A tyrosine, set in a loop just past the end of a helix, gives this site its most distinctive side chain: a broad aromatic face tipped with a hydroxyl. It belongs to the target, a metal-dependent phosphohydrolase from Actinomycetes. The binder was a helical miniprotein of 63 residues.

Target sequence: MTPDLRWPLPDHLDLRERLVTAWSSDRGYHDLQHLEEVLARLTELGAGDDVEVVLAAWFHDAVYDDAGNNEERSALLATEELSGIRSVDADEVARLVRLTERHRPEPGDRAGEVLCDADLAILAAPADRYATYVAGVRREYAAVPDDDFRRGRAAILRDLLDKPTLFHTAYAREHWEPTARANLAAELTGP

Starting binder: MSSIRELIEELAEFLKRMGEEDEAKELEDFMKENPESMDYALLKNSRFFALLIYVIAKYRDSQ

The two are predicted to dock like this:
């Protein structure tokens, strides 16, 4: 279901359709619901009208498969699709997409900070949605035995909890970080 | 386990002791490419998470 997906290019609905198709194919957690949630979180951060940031959200997982290098391939797709649209800085969109790999925007990079925080905001979801997210991640690794998955997942969760901050924006640190840390801690120690 | 970096370092050393030098190099190269953001990269890169889990299982079975 895609009726509330904010789209900033009303003259380019064919591109929107191609991206919806890409996000709908053979996905676990990284599906249209993830995209919708990122867009909603961008609006919460005050970035919902920033065309390049919203487009970066649309492109950031548009290429998502086991071949790897997904963020670079998604950034290249953004460059290819947007370079002919005069109202859009395609290089800025591609730059922002690349940031979603490592979530390390430079200080003062407001656009990068809001996109990275919105992409990670699922960690701050209400407990039921967080559990659905975890189940979706588990399905992406369905072939992996449960004990091994839990060990690898736990290593990631411990490392995230050891960071002094999870989010870059003051808003997310105030409003999202306590819930995110509670969710990570609960998953790490829960059944 | 302390940090994801320490875990990967321990697993790479284990792989070297077992003669699995190609896999050890892959883990070491991953660390070089992701020096301060390995946890975020592992969240986004299913290939390296799959490799990490595979090596964890092998290490566990050797204990």

That tyrosine is the target's Y141. Each trial made one or more swaps in the running best binder and was compared with it, beginning from a design that could not be placed confidently on the target. Every structure and outcome here was computed, with no affinity measurements behind them.

## Trial 1: position 37

Swapping S to N at position 37 made the binder rank better. A credible pose emerged, with this loop residue resting against the target's R104. Asparagine reaches farther than serine and offers an amide, which may suit such a polar surface, although there was no reliable earlier pose for comparison. N37 was carried forward.

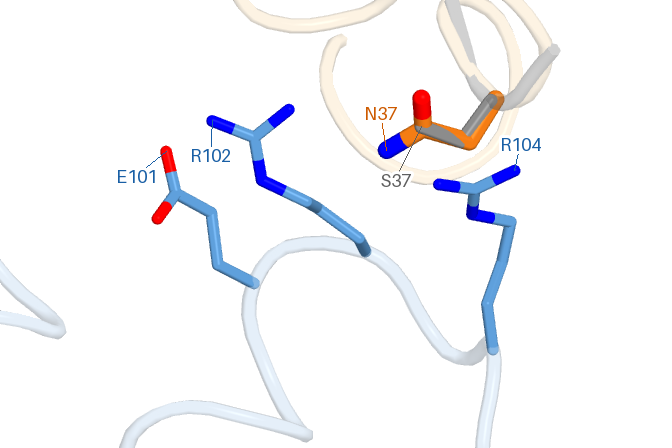
S to N at binder position 37 near target E101, R102 and R104, with the old side chain gray, the new one orange and target residues blue. These views use one predicted model apiece and draw its polar contacts as dashes; the text goes by what most predictions agree on, which may be fewer bonds.

## Trial 2: position 53

With I to L at position 53, in the fourth helix, predicted affinity increased greatly. Isoleucine had touched the target's V144, D148 and F149; leucine kept V144 and F149 but exchanged D148 for Y141. Elsewhere, binder I56 took up the D148 contact and binder A50 lost its contact with Y141.

The two side chains are isomers, but leucine branches farther from the backbone. That shape probably fitted the hydrophobic patch better, and leucine also favors helices. This became the running best.

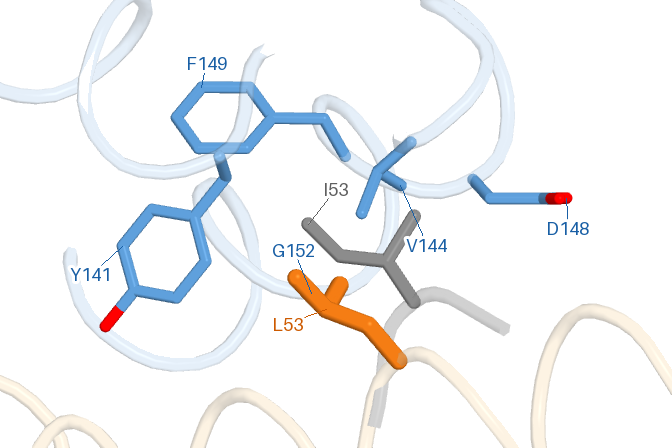
I to L at binder position 53, with target Y141, V144, D148, F149 and G152.

## Trial 3: positions 36 and 45

Two loop swaps, E to K at position 36 and N to V at position 45, ranked far worse. Position 36 kept its backbone hydrogen bond to the target's K163. Position 45 lost a hydrogen bond to target E101, and the valine instead met Y64, E140 and Y141 as the pose shifted. Binder E33, N34 and N37 all lost contact with target R102.

The new contacts apparently did not repay those losses, though neither swap can be blamed alone. Both were dropped.

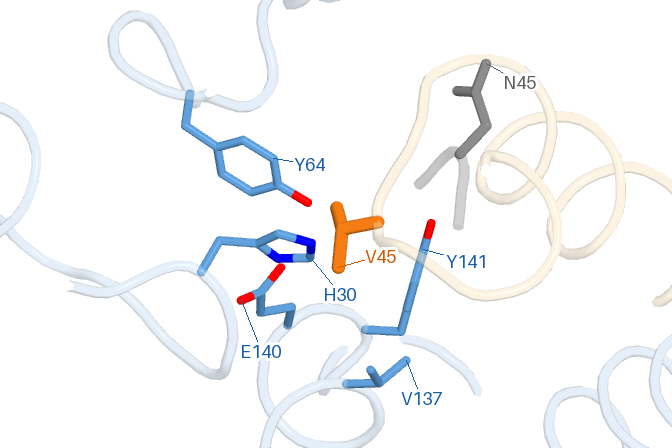
N to V at binder position 45, the old binder laid onto the new pose, with target H30, Y64, V137, E140 and Y141.

## Trial 4: positions 49 and 50

Predicted affinity decreased sharply after F to Y at position 49 and A to Q at position 50, both in the fourth helix. Binder F49 had nestled among the target's Y141, F149, G152 and I156, while A50 only grazed Y141. Afterwards no dependable pose remained.

Tyrosine's hydroxyl may have been unwelcome in that largely nonpolar pocket, but the glutamine could also have contributed. The pair was discarded.

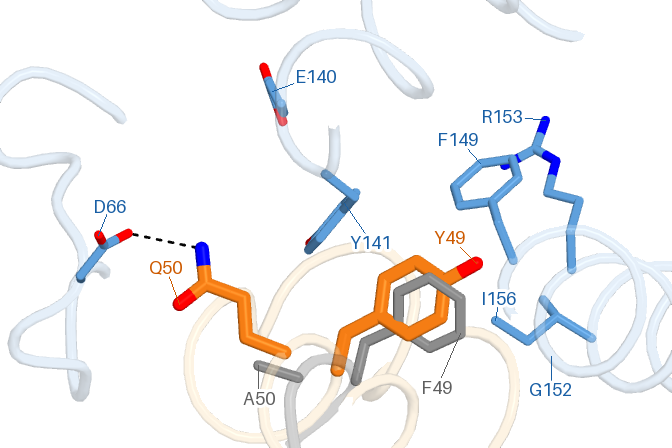
F to Y at binder position 49 and A to Q at 50, with target D66, E140, Y141, F149, G152, R153 and I156.

## Trial 5: position 42

On its own, L to F at position 42 ranked far worse. The leucine, in the third helix, had leaned on the target's I156; with phenylalanine, the binder could no longer be placed with confidence. A rigid, bulkier ring plausibly did not fit the available space. L42 stayed.

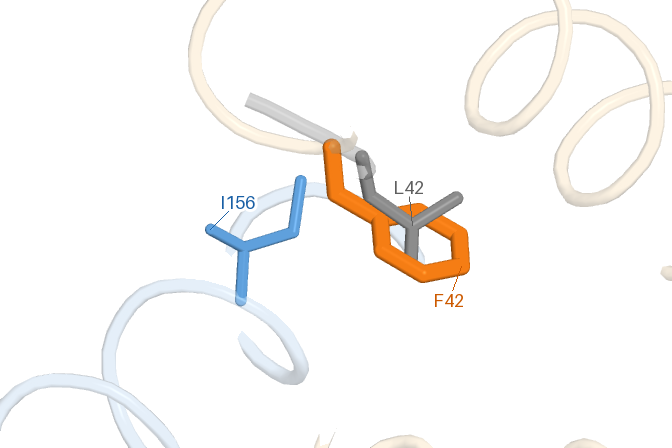
L to F at binder position 42, beside target I156.

## Trial 6: positions 3 and 4

In the first helix, S to A at position 3 and I to V at position 4 together increased predicted affinity. Both positions kept their backbone hydrogen bonds to the target's D159. Alanine added packing against target A155 and R158, while valine retained isoleucine's contacts with A155, I156 and D159. Binder A50 regained target Y141, although binder E33, E36 and K44 each gave up a contact.

Small nonpolar side chains may have let this helix end settle more snugly. The swaps shared the credit and entered the running best together.

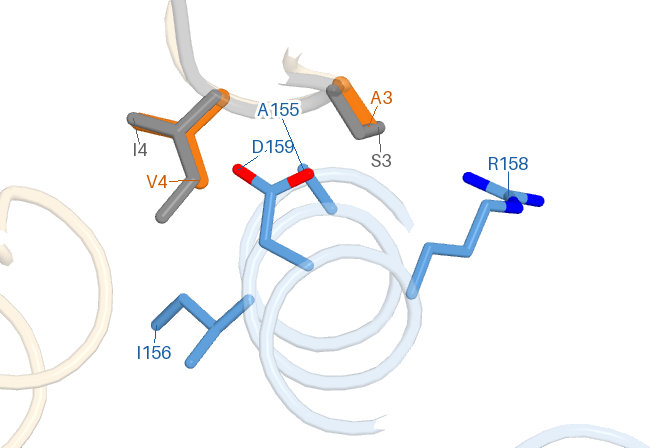
S to A at binder position 3 and I to V at 4, with target A155, I156, R158 and D159.

## Trial 7: positions 46 and 50

The design ranked better with S to P at position 46 and A to K at position 50. Serine had only brushed the target's Y64 and Y141, whereas proline packed against both. Lysine maintained alanine's contact with Y141 and reached target D66 to form a salt bridge. Among other changes, binder N37 gained a hydrogen bond to target K163.

Proline suits the start of a helix, where this one sat, and its ring stacks well on aromatics. Lysine combines a nonpolar stem with a positive tip. Either or both may have helped, and both were kept.

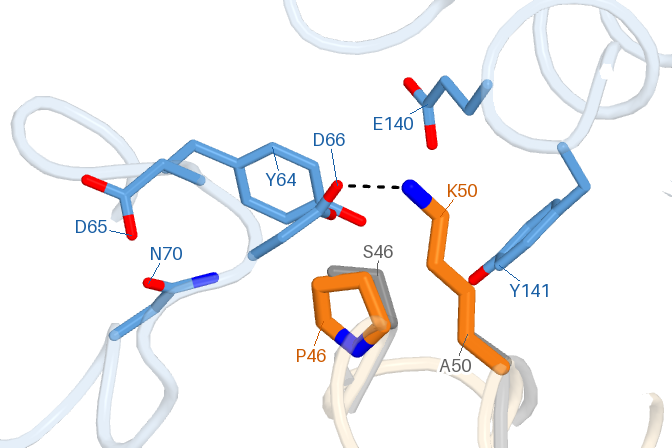
S to P at binder position 46 and A to K at 50, with target Y64, D65, D66, N70, E140 and Y141.

## Trial 8: position 35

Predicted affinity decreased with P to L at position 35. Neither residue made lasting contact with the target. Nearby, however, binder E36 lost its packing on target R104 and N37 its hydrogen bond to target K163, while binder D39 gained contact with target L160. Proline restricts the backbone, so it may have held the loop in shape for its neighbors. It was retained.

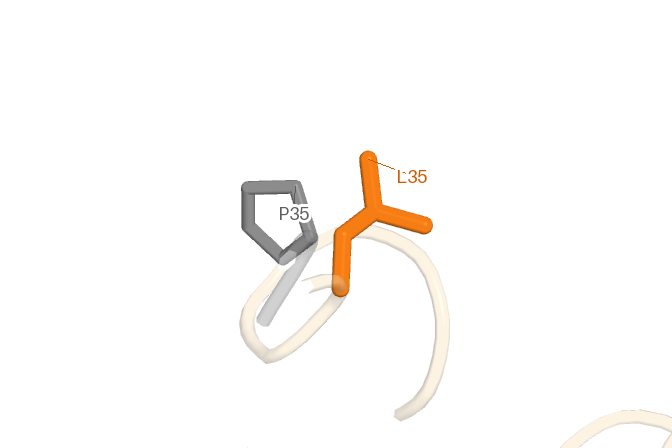
P to L at binder position 35, with no target residue close enough to draw.

## Trial 9: positions 11 and 39

Combining L to A at position 11 with D to P at position 39 ranked far worse. Position 11, in the first helix, had no stable target contact either way. Binder D39, in the third helix, had formed a salt bridge with the target's K163 despite lying near the like-charged D159. Proline lost that bridge and packed on I156, D159 and L160; binder L53 also slipped off target Y141.

The missing charge may have mattered, or the smaller alanine may have loosened the binder's own fold. Neither swap was adopted.

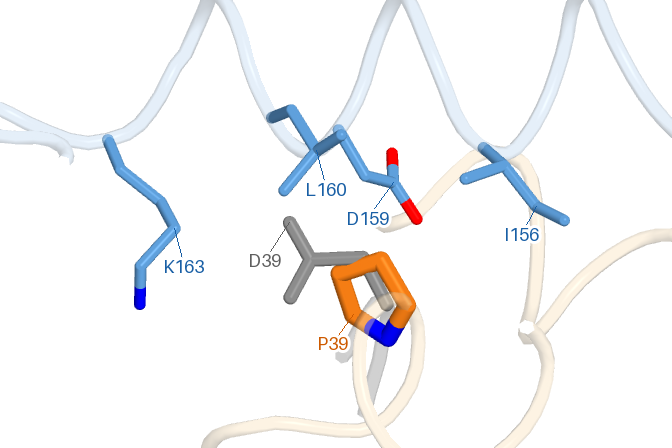
D to P at binder position 39, with target I156, D159, L160 and K163.

## Trial 10: positions 36 and 39

A large decrease in predicted affinity followed E to Q at position 36 and D to Y at position 39. Binder E36 had by now formed a salt bridge with the target's R104, which glutamine scarcely reached. Tyrosine spread over target I156, D159, L160 and K163, but could not replace aspartate's salt bridge. Binder N37 and Y40 also lost contact with K163.

As in trial 9, broader packing at position 39 did not rescue the design, suggesting that charge pairing mattered more here. Both acids stayed.

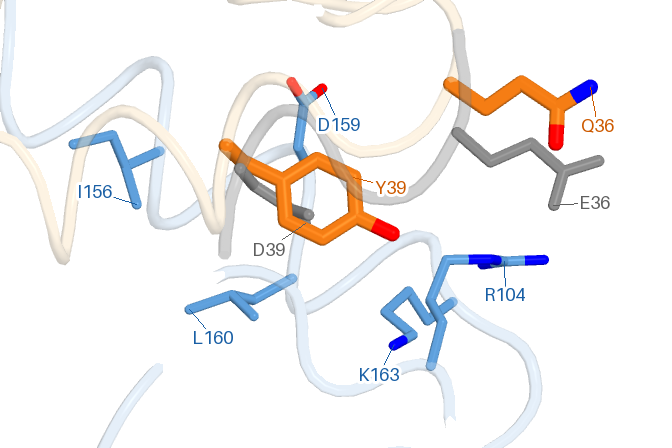
E to Q at binder position 36 and D to Y at 39, with target R104, I156, D159, L160 and K163.

## Trial 11: position 47

Swapping R to K at position 47 left the ranking about the same. Arginine, in the fourth helix, had lain against the target's D66 and G68. Lysine did likewise and added A67, while binder A3 lost target R158. Either long, positive side chain seemed to suit this acidic loop, and the running best kept R47.

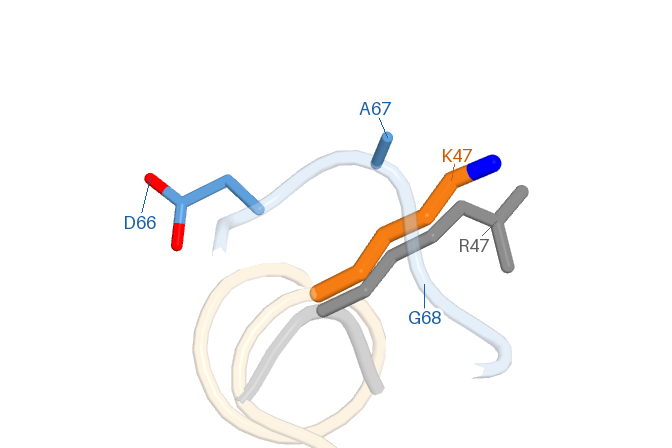
R to K at binder position 47, with target D66, A67 and G68.

## Trial 12: positions 46 and 49

With P to E at position 46 and F to I at position 49, the binder ranked far worse. Glutamate still touched the target's Y64 and Y141 and added a hydrogen bond to N70. Isoleucine kept only Y141, abandoning F149, G152 and I156. The salt bridge from binder E36 to target R104 also disappeared.

An underfilled pocket is a plausible explanation, though placing an acid near the target's acidic loop could also have hurt. Both swaps were set aside.

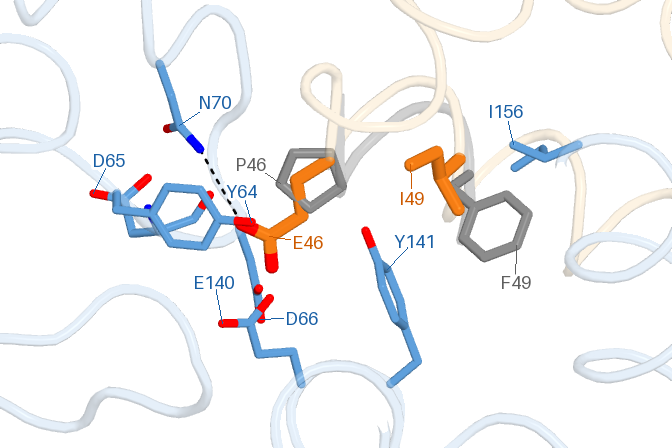
P to E at binder position 46 and F to I at 49, with target Y64, D65, D66, N70, E140, Y141 and I156.

## Trial 13: positions 40 and 47

Predicted affinity hardly moved with Y to W at position 40 and R to K at position 47. Tryptophan, in the third helix, retained the target's R102, H103, L120 and L160 and added L123, but lost K163 and tyrosine's hydrogen bond to the L166 backbone. Lysine made the same contacts as in trial 11.

Since that swap alone had changed little, the larger ring's gains and losses probably balanced. The running best was unchanged.

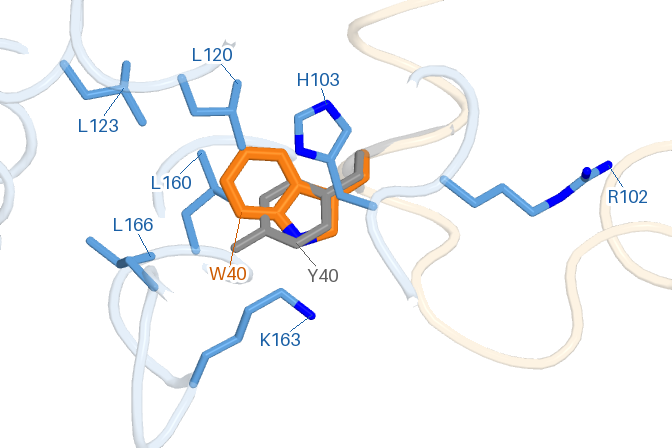
Y to W at binder position 40, with target R102, H103, L120, L123, L160, K163 and L166.

## Trial 14: position 31

The binder ranked about the same after M to I at position 31. This residue in the second helix had no persistent target contact in either form, and the fold apparently tolerated either hydrophobic side chain. M31 remained.

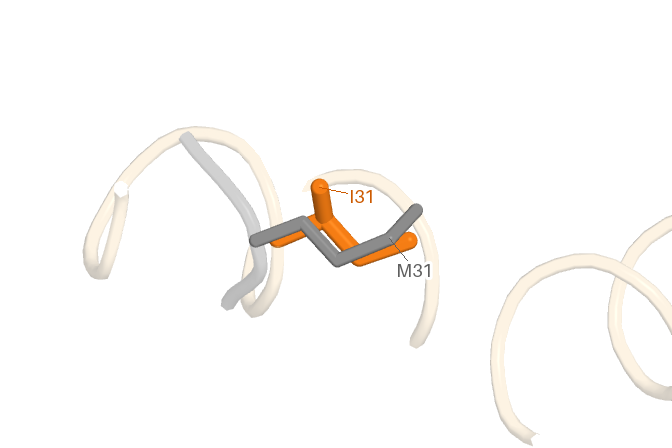
M to I at binder position 31, with no target residue near enough to show.

## Trial 15: position 61

Swapping D to K at position 61 left predicted affinity essentially level. Near the end of the binder's fourth helix, neither side chain engaged the target consistently, which probably explains why reversing the charge mattered so little. The swap was not kept.

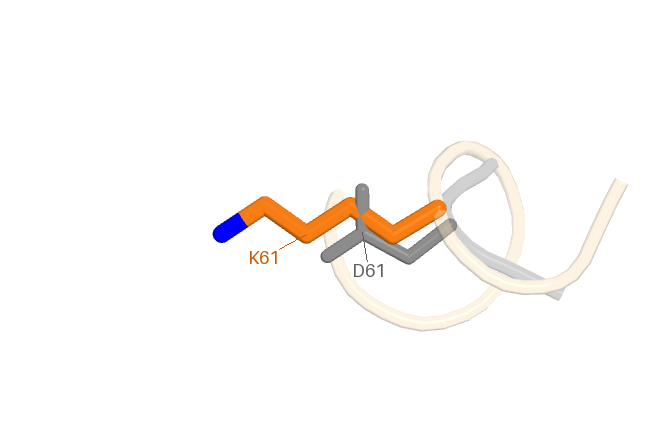
D to K at binder position 61, with no target residue within drawing range.

## Trial 16: positions 33 and 36

Together, E to R at position 33 and E to P at position 36 ranked far worse. Binder E33, in the second helix, had only skimmed the target's R102; arginine put a like charge beside it. Proline still touched target R104 but lost the salt bridge. Both swaps plausibly made the binder less suited to this basic patch, and both were dropped.

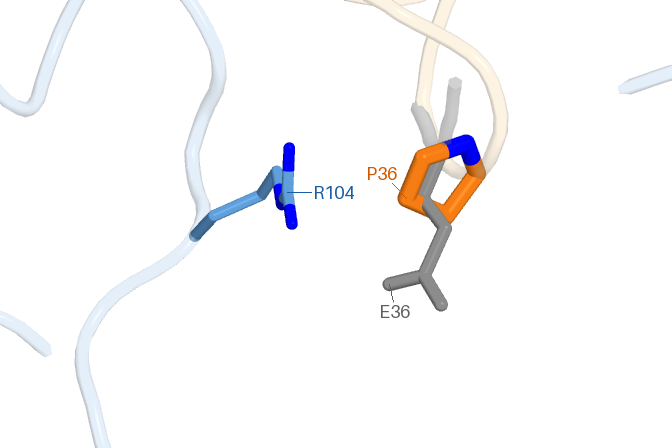
E to P at binder position 36, beside target R104.

## What this target wants

The overall best was the design from trial 7, which ranked far better than the start and had a confidently predicted interface. It carried A3, V4, N37, P46, K50 and L53.

Final binder: MSAVRELIEELAEFLKRMGEEDEAKELEDFMKENPENMDYALLKNPRFFKLLLYVIAKYRDSQ

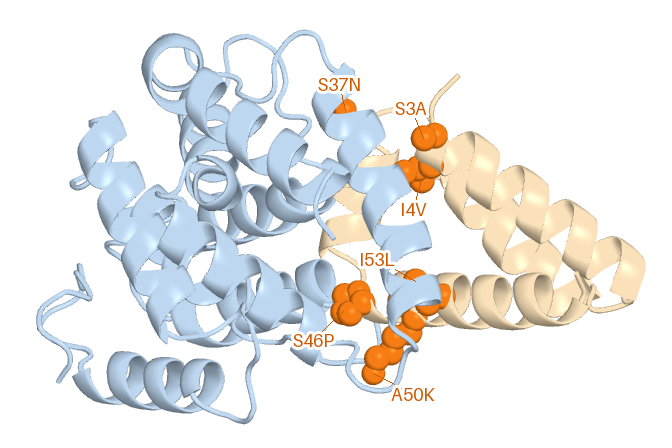
The final complex, with the target pale blue, the binder pale orange and side chains that differ from the start as orange spheres.

The predictions favor a closely fitted hydrophobic center: binder F49 and L53 against the target's Y141 and F149, with binder L42 and L43 on target I156. Around it, they favor small nonpolar residues at binder positions 3 and 4, proline at 46 between the target's Y64 and Y141, and a large aromatic at 40.

At the edges, they favor complementary charge. Binder K44 paired with target D61 and D119, K50 with target D66, and E10 and R60 with target R151 and D148, respectively. Binder E36 and D39 met the target's R104 and K163, with N37 supplying hydrogen bonds and P35 probably shaping the loop.

The predictions argue against an aromatic ring at binder position 42 and leucine at 35. More tentatively, since the evidence came from paired swaps, they also argue against replacing F49 or N45, or removing the acids that face the target's basic residues.